Scientist: The target is a bacterial DUF86 domain-containing protein, with this sequence: MQNSDRVSKGIADILDAQAEMRNILSVGKEAFLSDRKNSLAVKYLLIEAVEAIADVCQHLLAKTKGVACSGYVDCIVKAGANGIIRPELANKLRKLADLRNSLIHRYWIINDEELFAQCGNNMGDFSDFVRQIGKV

The starting design is a 65-residue minibinder: HEYDRLLERFARLLREYFALMAEVEEEEDAAESEEEREEIEEESREARRKFLRQMREVLRELQQV

Structure prediction before any mutation:
């Protein structure tokens, strides 16, 4: 019972983060780069979305497969390996989790132009994740 | 300079979150048992949620400026 609340909360967080990122990016690259709050907000939203995705993966792996995972990348990789999401999506989300980890450890790896491009390219992956886990 | 103040606060919260996660990973690397790693992960989860809530609130304020 509390477990379904955890998945529902995660889904809401993922979709809210997606919607807000879409709004911020919708102004276009030049406008995005001209306002410093945009990159900070997108970095925060990326972190929120990846944490929510990993938390949902961890919960579903435990409840439906009896599989444990630890850390963002591990939970996403195992979700793909165990059929919670398709392997293609797992690979895209794994790269997004790597991006999130780079923000924590190696700040110079990504700049605002790269952030804009990466989040734009992966915009559909957030709702795709929600759609795929709804079939599990 | 409400925009600048809020932007500074948001940036500071984000940096503090990054510092928390780096510290958590360091503690997990030093852990001697799976049980200890699970405890570190569980304790960090509440702190991470607290930071994310604070950043969400500041972001809402930034968007209204």
């Amino acid at each position: 019972m509390q477990n379904s609340d955890r998945v529902s909360k995660g889904i809401a967080d993922i979709l809210d983060a997606q919607a807000e990122m879409r709004n911020i990016l919708s102004v276009g690259k030049e406008a995005f780069l001209s306002d410093r709050k945009n990159s900070l907000a997108v970095k925060y939203l990326l972190i929120e979305a990846v944490e929510a995705i990993a938390d949902v993966c961890q919960h579903l792996l435990a409840k439906t497969k009896g599989v444990a995972c630890s850390g963002y990348v591990d939970c996403i990789v195992k979700a793909g390996a165990n059929g919670i999401i398709r392997p293609e999506l797992a690979n895209k989300l794994r790269k997004l989790a790597d991006l999130r980890n780079s923000l924590i450890h190696r700040y110079w790896i990504i700049n605002d132009e790269e952030l804009f491009a990466q989040c734009g390219n992966n915009m559909g992956d957030f709702s795709d994740f929600v759609r795929q886990i709804g079939k599990v | 300079h409400e925009y600048d103040r809020l932007l500074e606060r948001f940036a500071r919260l984000l940096r503090e979150y990054f510092a928390l996660m780096a510290e958590v990973e360091e503690e997990e690397d030093a852990a001697e048992s799976e049980e200890e790693r699970e405890e570190i992960e569980e304790e960090s989860r509440e702190a991470r949620r607290k930071f994310l809530r604070q950043m969400r609130e500041v972001l809402r304020e930034l968007q209204q400026v």

How does it sit?

Colleague: The structures and outcomes are all computed, not measured in an assay. The binder lays two helices against a mostly helical surface. On the first, Leu7, Phe10 and Phe18 cover a strip running from the target's Lys37 and Leu40 to Ile104, while Tyr17 hydrogen-bonds to target Glu51 and Arg100. On the second, Leu52, Met55 and Leu59 gather around target Tyr44, and Gln63 reaches target Glu20.

Scientist: The first round changes the binder with Tyr3→Trp, Ala11→Leu and Ala22→Leu. Does it gain or lose affinity?

Colleague: It is predicted to lose affinity, with no reliable placement on the target. Tyr3 hydrogen-bonds to target Asp35, and tryptophan lacks its hydroxyl. The alanines graze target Leu40 and Ile104, so leucines might crowd them. Any of these could be responsible.

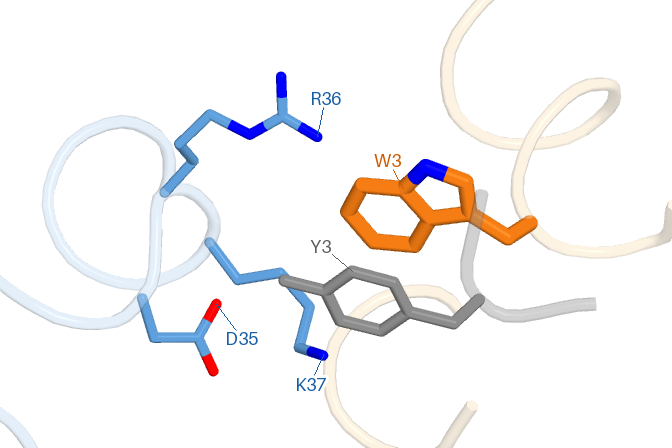
Tyr3→Trp beside target Asp35, Arg36 and Lys37, with the old side chain gray, the new one orange and target residues blue. These views use one predicted model apiece and draw its polar contacts as dashes; the discussion ignores those that don't recur across predictions.

Scientist: How would you categorise Arg45→Pro?

Colleague: Affinity-neutral, as modelled. Arg45, on the second helix, lies near the like-charged target Arg6, and proline makes no lasting contact. Relief from repulsion may offset proline's usual cost to a helix. The starting design remains the working design.

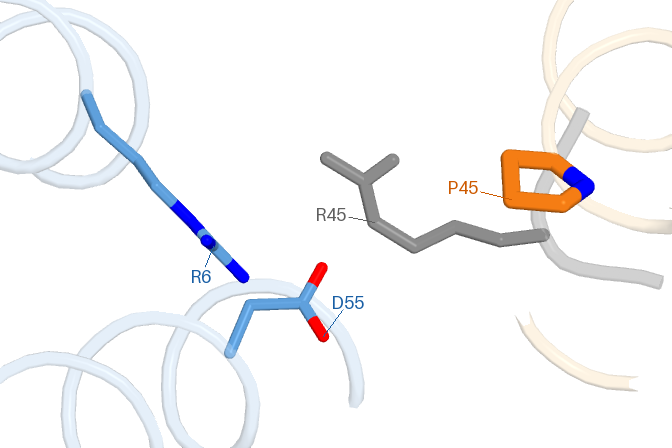
Arg45→Pro with target Arg6 and Asp55.

Scientist: Would Gln63→Asn make the binder better?

Colleague: Probably, yes, and the predicted gain is large. Near the end of the second helix, glutamine hydrogen-bonds to target Glu20. Asparagine keeps that bond and also engages target Lys37. An amide can both donate and accept, and the shorter one seems well placed to bridge the acid and the amine. This becomes the working design.

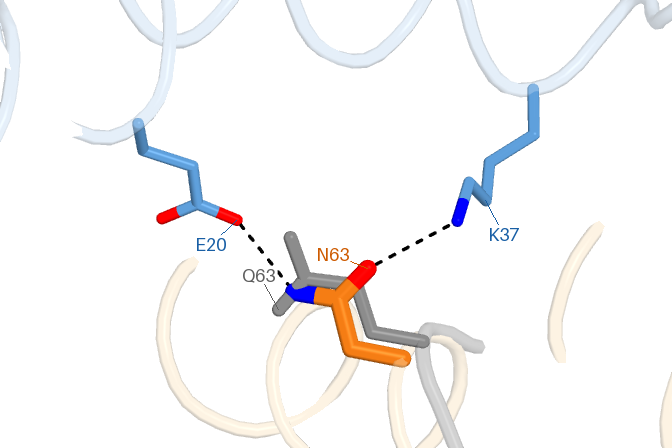
Gln63→Asn with target Glu20 and Lys37.

Scientist: I'm thinking about Glu8→Asp. Worth it?

Colleague: Not for binding; no real difference is expected. Glu8, on the first helix, has no persistent partner, whereas aspartate forms a salt bridge with target Arg36. Exposed ion pairs compete with water, which may be why it adds so little. It isn't kept.

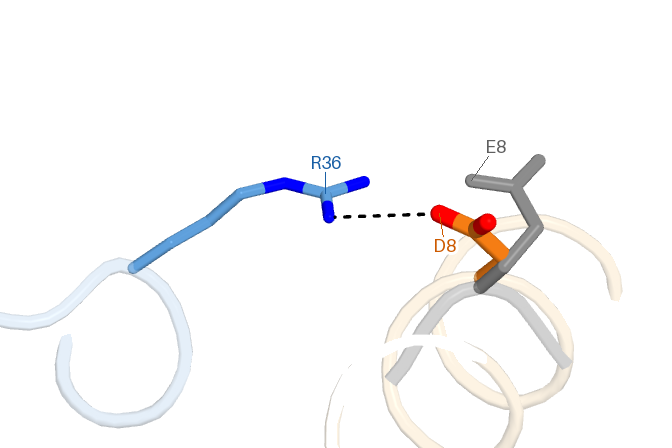
Glu8→Asp with target Arg36.

Scientist: What's your estimate for Phe18→Ile, Val24→Ala and Leu52→Ile?

Colleague: They likely maintain binding. Ile18 keeps Phe18's contacts with target Ile47 and Ile104 but loses Leu103. Ile52 only brushes target Tyr44, where leucine nestles against it, and position 24 stays clear of the target. Binder Leu14 picks up target Leu40 and Tyr44, perhaps compensating. The working design stands.

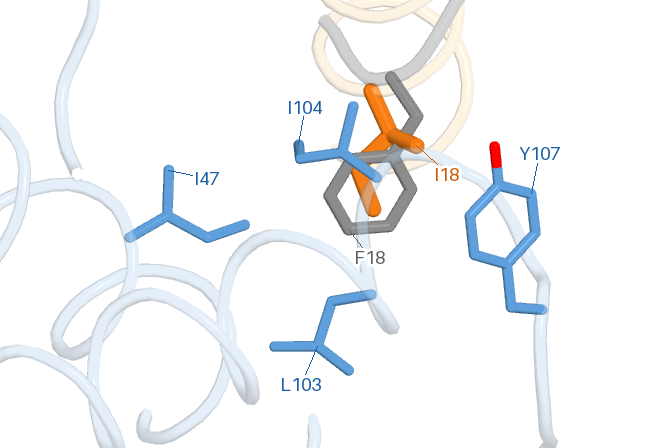
Phe18→Ile with target Ile47, Leu103, Ile104 and Tyr107.

Scientist: Do Ala22→Ser, Glu25→Lys and Leu59→Ala gain or lose affinity?

Colleague: They lose a great deal in the prediction, which finds no dependable binding mode. Alanine cannot fill Leu59's space against target Ala41, Tyr44 and Leu45. Lysine reverses the charge of Glu25, which hydrogen-bonds to target His105, and serine adds polarity beside target Ile104. Their shares can't be separated.

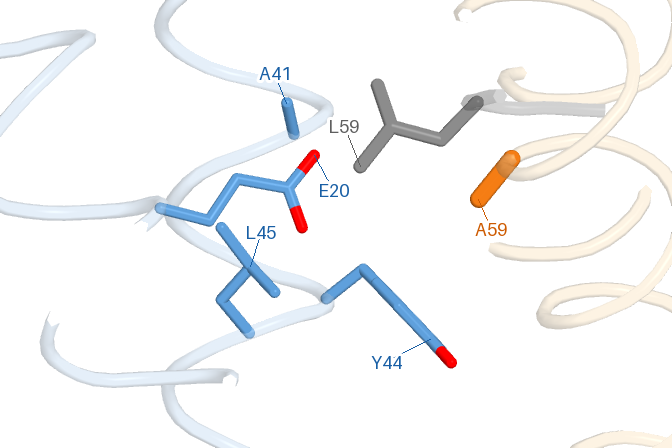
Leu59→Ala with target Glu20, Ala41, Tyr44 and Leu45.

Scientist: Which category does Glu35→Gly fall into?

Colleague: Affinity-neutral, by the prediction. This position, early in the binder's second helix, has no stable target contact with either residue, so there is presumably little to lose. We leave it as glutamate.

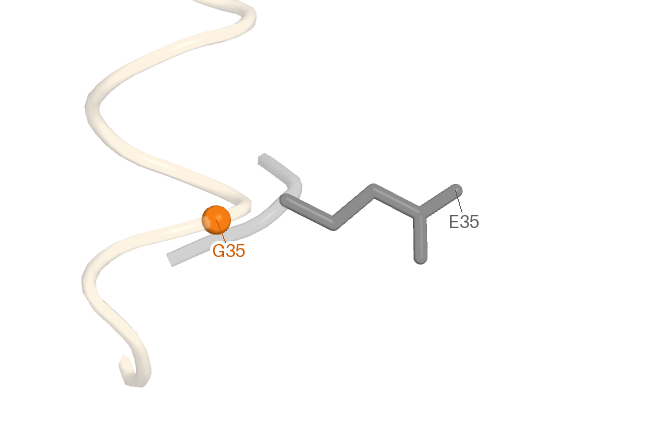
Glu35→Gly, with no target residue near enough to draw.

Scientist: Would Tyr3→Trp, Tyr17→Glu and Phe18→Met improve the binder?

Colleague: Probably not; predicted binding is far worse, and the placement is uncertain. Tyr17 rests on target Ile47 and hydrogen-bonds to Glu51 and Arg100. Glutamate removes the ring and could repel that target acid. But Tyr3's hydroxyl and Phe18's ring go too, so the cause is unsettled.

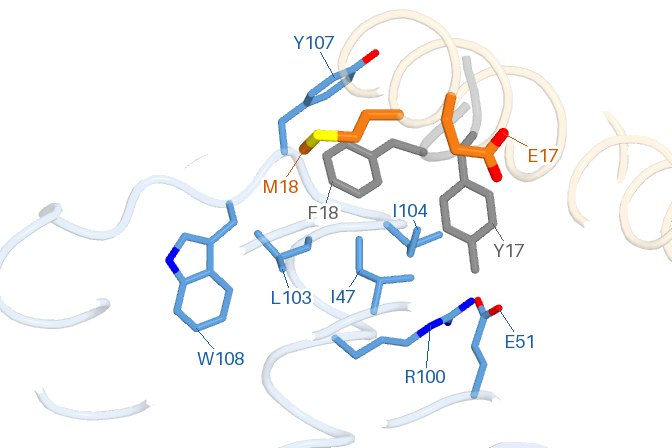
Phe18→Met and Tyr17→Glu with target Ile47, Glu51, Arg100, Leu103, Ile104, Tyr107 and Trp108.

Scientist: Are Ala11→Leu, Arg15→Thr and Arg48→Gln worth making?

Colleague: Probably not; binding is predicted to fall sharply, with no convincing complex. Glutamine cannot reproduce Arg48's salt bridge to target Glu51, and Leu11 again adds bulk near target Leu40. Arg15 has no regular partner, making the other changes likelier suspects.

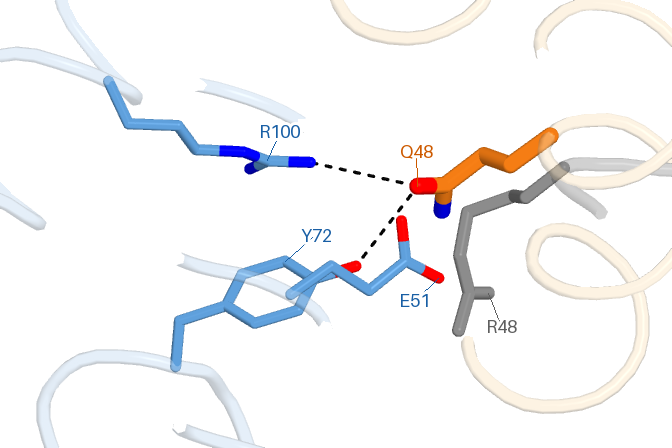
Arg48→Gln with target Glu51, Tyr72 and Arg100.

Scientist: Estimate the effect of Phe18→Ile, Glu34→Asp and Glu38→Gln.

Colleague: They likely improve binding. Ile18 stays on target Ile104, trading Ile47 and Leu103 for Tyr107. Position 34 gives up a hydrogen bond to target Ser70, and position 38 a faint touch on target Ala68. Elsewhere, binder Glu8 pairs with target Arg36 and Leu14 settles onto target Leu40 and Tyr44, though Arg48's salt bridge goes. The binder may seat better overall, but no single change earns the credit. All three enter the working design.

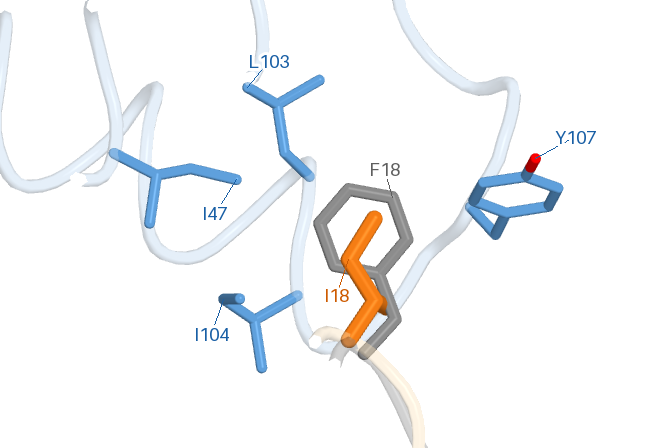
Phe18→Ile with target Ile47, Leu103, Ile104 and Tyr107.

Scientist: With Leu7→Glu, Arg37→Lys and Arg56→Lys, does affinity rise or fall?

Colleague: It is predicted to fall steeply, and the binder shifts. Position 7 swaps its packing against target Lys37 and Leu40 for a salt bridge to Arg36. The binder's new Lys37 touches target Ser70, and Lys56 keeps arginine's pairing with target Glu48. Binder Tyr3 also loses target Asp35, so that end may be dislodged.

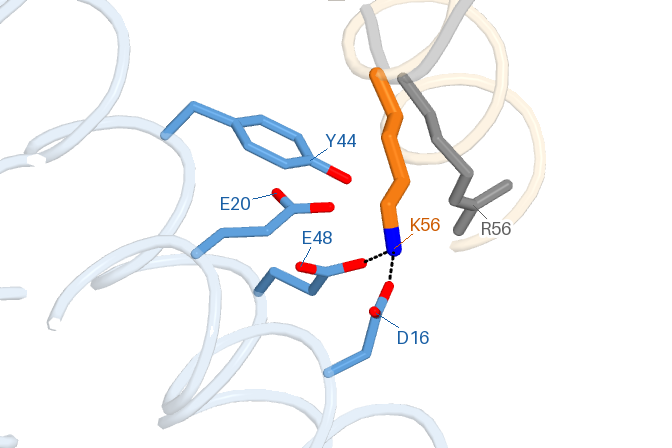
Arg56→Lys with target Asp16, Glu20, Tyr44 and Glu48.

Scientist: How would you classify Leu7→Glu alone?

Colleague: Strongly affinity-reducing, as computed. Glutamate touches target Arg36 and hydrogen-bonds to the backbone of Lys37, but it abandons Leu40 and brings negative charge near Asp35. This spot seems to need a nonpolar side chain, and this change could by itself explain the previous round.

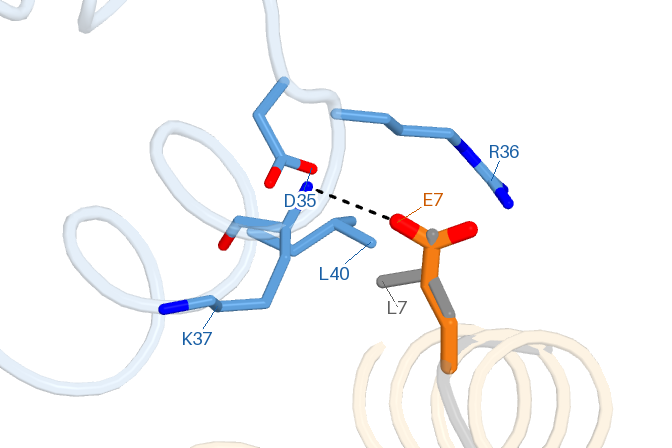
Leu7→Glu with target Asp35, Arg36, Lys37 and Leu40.

Scientist: Would the binder be better with Ala11→Ile, Tyr17→Glu and Arg48→Asp?

Colleague: Probably not; it looks far worse in the prediction, with no trustworthy fit. Ala11 now sits snugly on target Leu40, possibly leaving no room for isoleucine. The other changes remove hydrogen bonds to target Glu51 and Tyr72 and add acids around Glu51. Crowding and repulsion are both plausible.

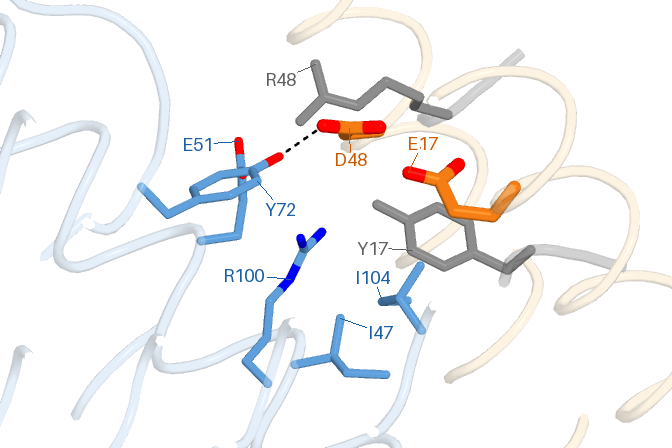
Tyr17→Glu and Arg48→Asp with target Ile47, Glu51, Tyr72, Arg100 and Ile104.

Scientist: Is Phe10→Met worth it?

Colleague: Probably not; a large drop in binding is predicted. Methionine touches the same target residues, Leu40, Ala41 and Tyr44, and even adds a backbone hydrogen bond with Tyr44, so its own contacts don't explain the loss. A rigid ring may fill the space better and support binder Leu14, which slips off target Leu40 here.

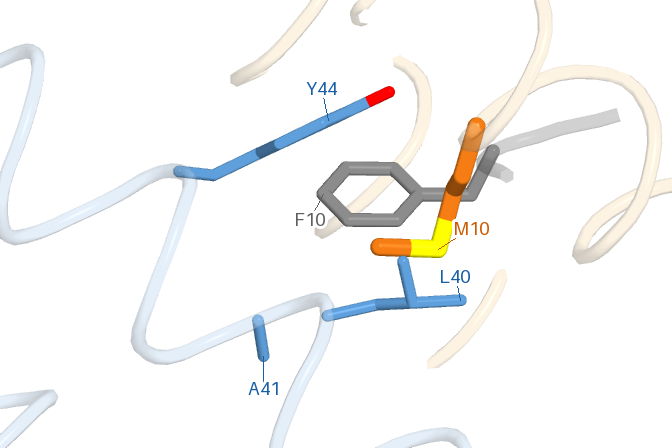
Phe10→Met with target Leu40, Ala41 and Tyr44.

Scientist: Do Glu8→Asp, Met21→Ala and Arg56→Lys improve, impair or maintain binding?

Colleague: They likely improve it. Asp8 keeps the salt bridge to target Arg36, and Ala21 still meets target Ile104 with less bulk. Lys56 pairs with target Asp16 instead of Glu48 and is no longer close to target Lys9. Less repulsion or an easier fit could contribute, though neither is isolated. This is the new working design.

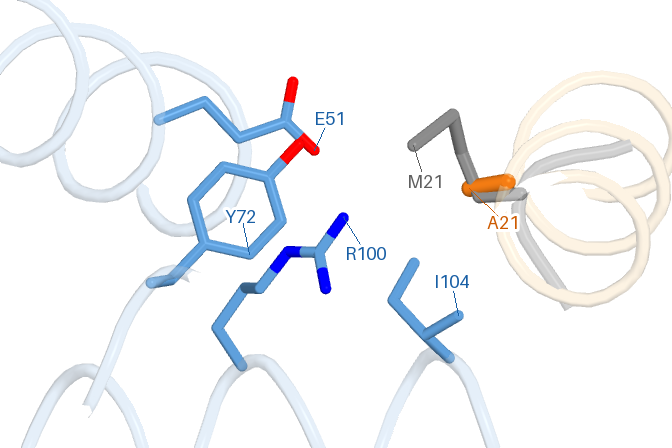
Met21→Ala with target Glu51, Tyr72, Arg100 and Ile104.

Scientist: Is affinity gained or lost with Leu7→Glu, Ala22→Arg and Leu52→Ile?

Colleague: Lost, and by a wide predicted margin. Arg22 goes beyond alanine's light touch to hydrogen-bond with the target backbone at Ile104 and His105. However, Ile52 loosens from target Tyr44, and Glu7 again leaves target Leu40 for Arg36, close to Asp35. Its earlier result makes Glu7 the leading suspect.

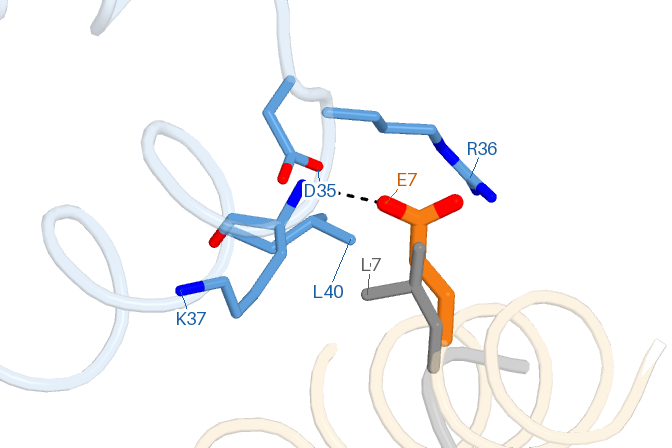
Leu7→Glu with target Asp35, Arg36, Lys37 and Leu40.

Scientist: Where would you class Ala21→Glu?

Colleague: Affinity-reducing, according to the prediction. Glutamate keeps touching target Ile104 and gains a salt bridge to Arg100 and a hydrogen bond to Tyr72. But it approaches the negative target Glu51, against which binder Tyr17 stops packing. Repulsion and the cost of shedding water probably outweigh the new bonds.

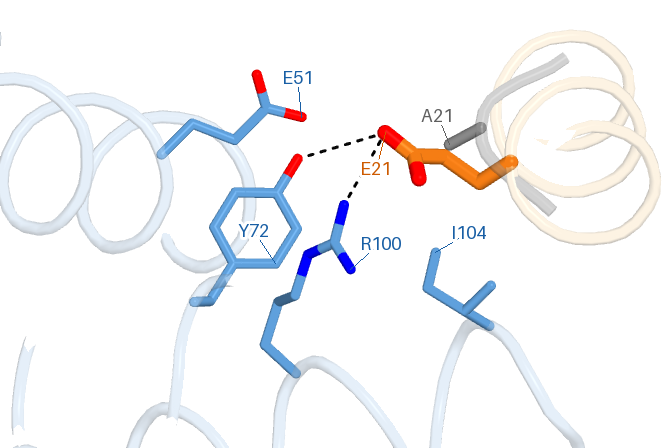
Ala21→Glu with target Glu51, Tyr72, Arg100 and Ile104.

Scientist: Would Arg15→Leu, Glu28→Ala and Leu52→Ile make a better binder?

Colleague: Probably not; modelled binding is much worse. Positions 15 and 28 hold no lasting target contact before or after. Ile52 loses leucine's packing and backbone hydrogen bond with target Tyr44. Yet that change was tolerated in an earlier combination, so the contacts don't fully explain this.

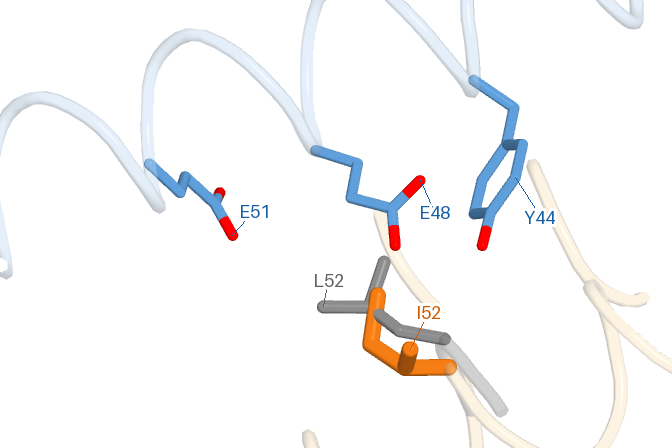
Leu52→Ile with target Tyr44, Glu48 and Glu51.

Scientist: What about Ala11→Met, Arg48→Ala and Leu59→Glu? Worth it?

Colleague: Probably not; binding is expected to drop heavily, and no credible complex emerges. Glu59 would put a charge where leucine lies against target Ala41, Tyr44 and Leu45, and Met11 could crowd target Leu40. Arg48 by now only skims target Glu51 and Tyr72, so it may matter less.

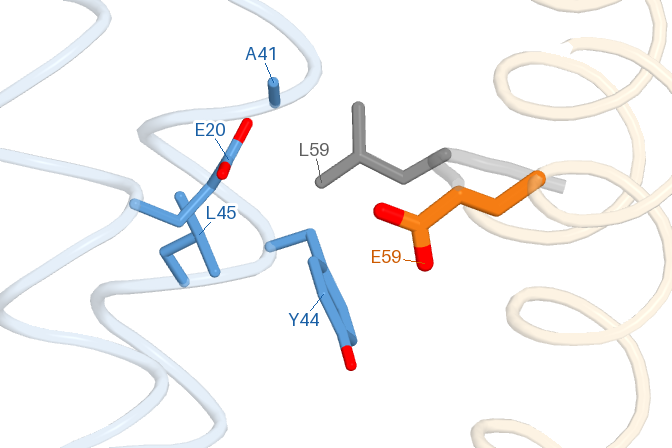
Leu59→Glu laid onto the earlier design's pose, with target Glu20, Ala41, Tyr44 and Leu45.

Scientist: Which design comes out best overall?

Colleague: The one carrying Glu8→Asp, Phe18→Ile, Met21→Ala, Glu34→Asp, Glu38→Gln, Arg56→Lys and Gln63→Asn. It has a confidently modelled interface and is predicted to bind far better than the start.

Its sequence is: HEYDRLLDRFARLLREYIALAAEVEEEEDAAESDEERQEIEEESREARRKFLRQMKEVLRELNQV

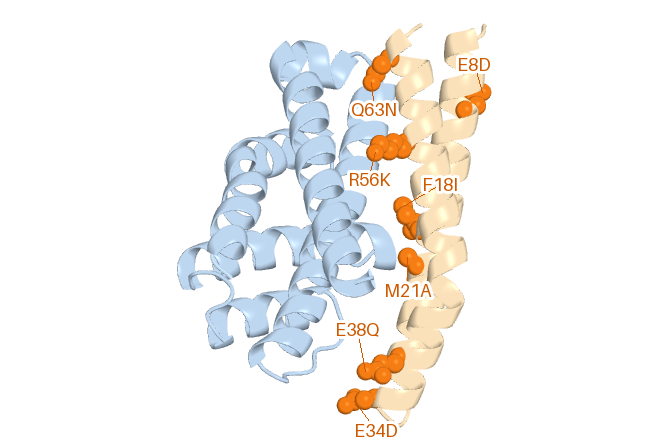
The whole final complex, with the target pale blue, the binder pale orange and side chains that differ from the start as orange spheres.

Scientist: So what does this target want from a binder?

Colleague: The predictions favor nonpolar cover over the target's Leu40, Ala41 and Tyr44. Binder Leu7 and Phe10 have the clearest support, since glutamate at 7 and methionine at 10 each cost heavily alone. Leu14, Leu52, Met55 and Leu59 complete that patch, while Ile18 and Ala21 meet target Ile104.

Around it, they favor well-placed polar groups, above all Asn63 between target Glu20 and Lys37. The best design also pairs Tyr3 with target Asp35, Asp8 with Arg36, Tyr17 with Glu51, Glu25 with Arg100 and His105, and Lys56 with Asp16, though their individual worth is less certain.

They disfavor acids at binder positions 7 and 21, near target Asp35 and Glu51, even when a new salt bridge forms. Enlarging Ala11 or replacing Tyr3, Tyr17, Arg48 or Leu59 also looks risky, but that evidence comes only from combined changes.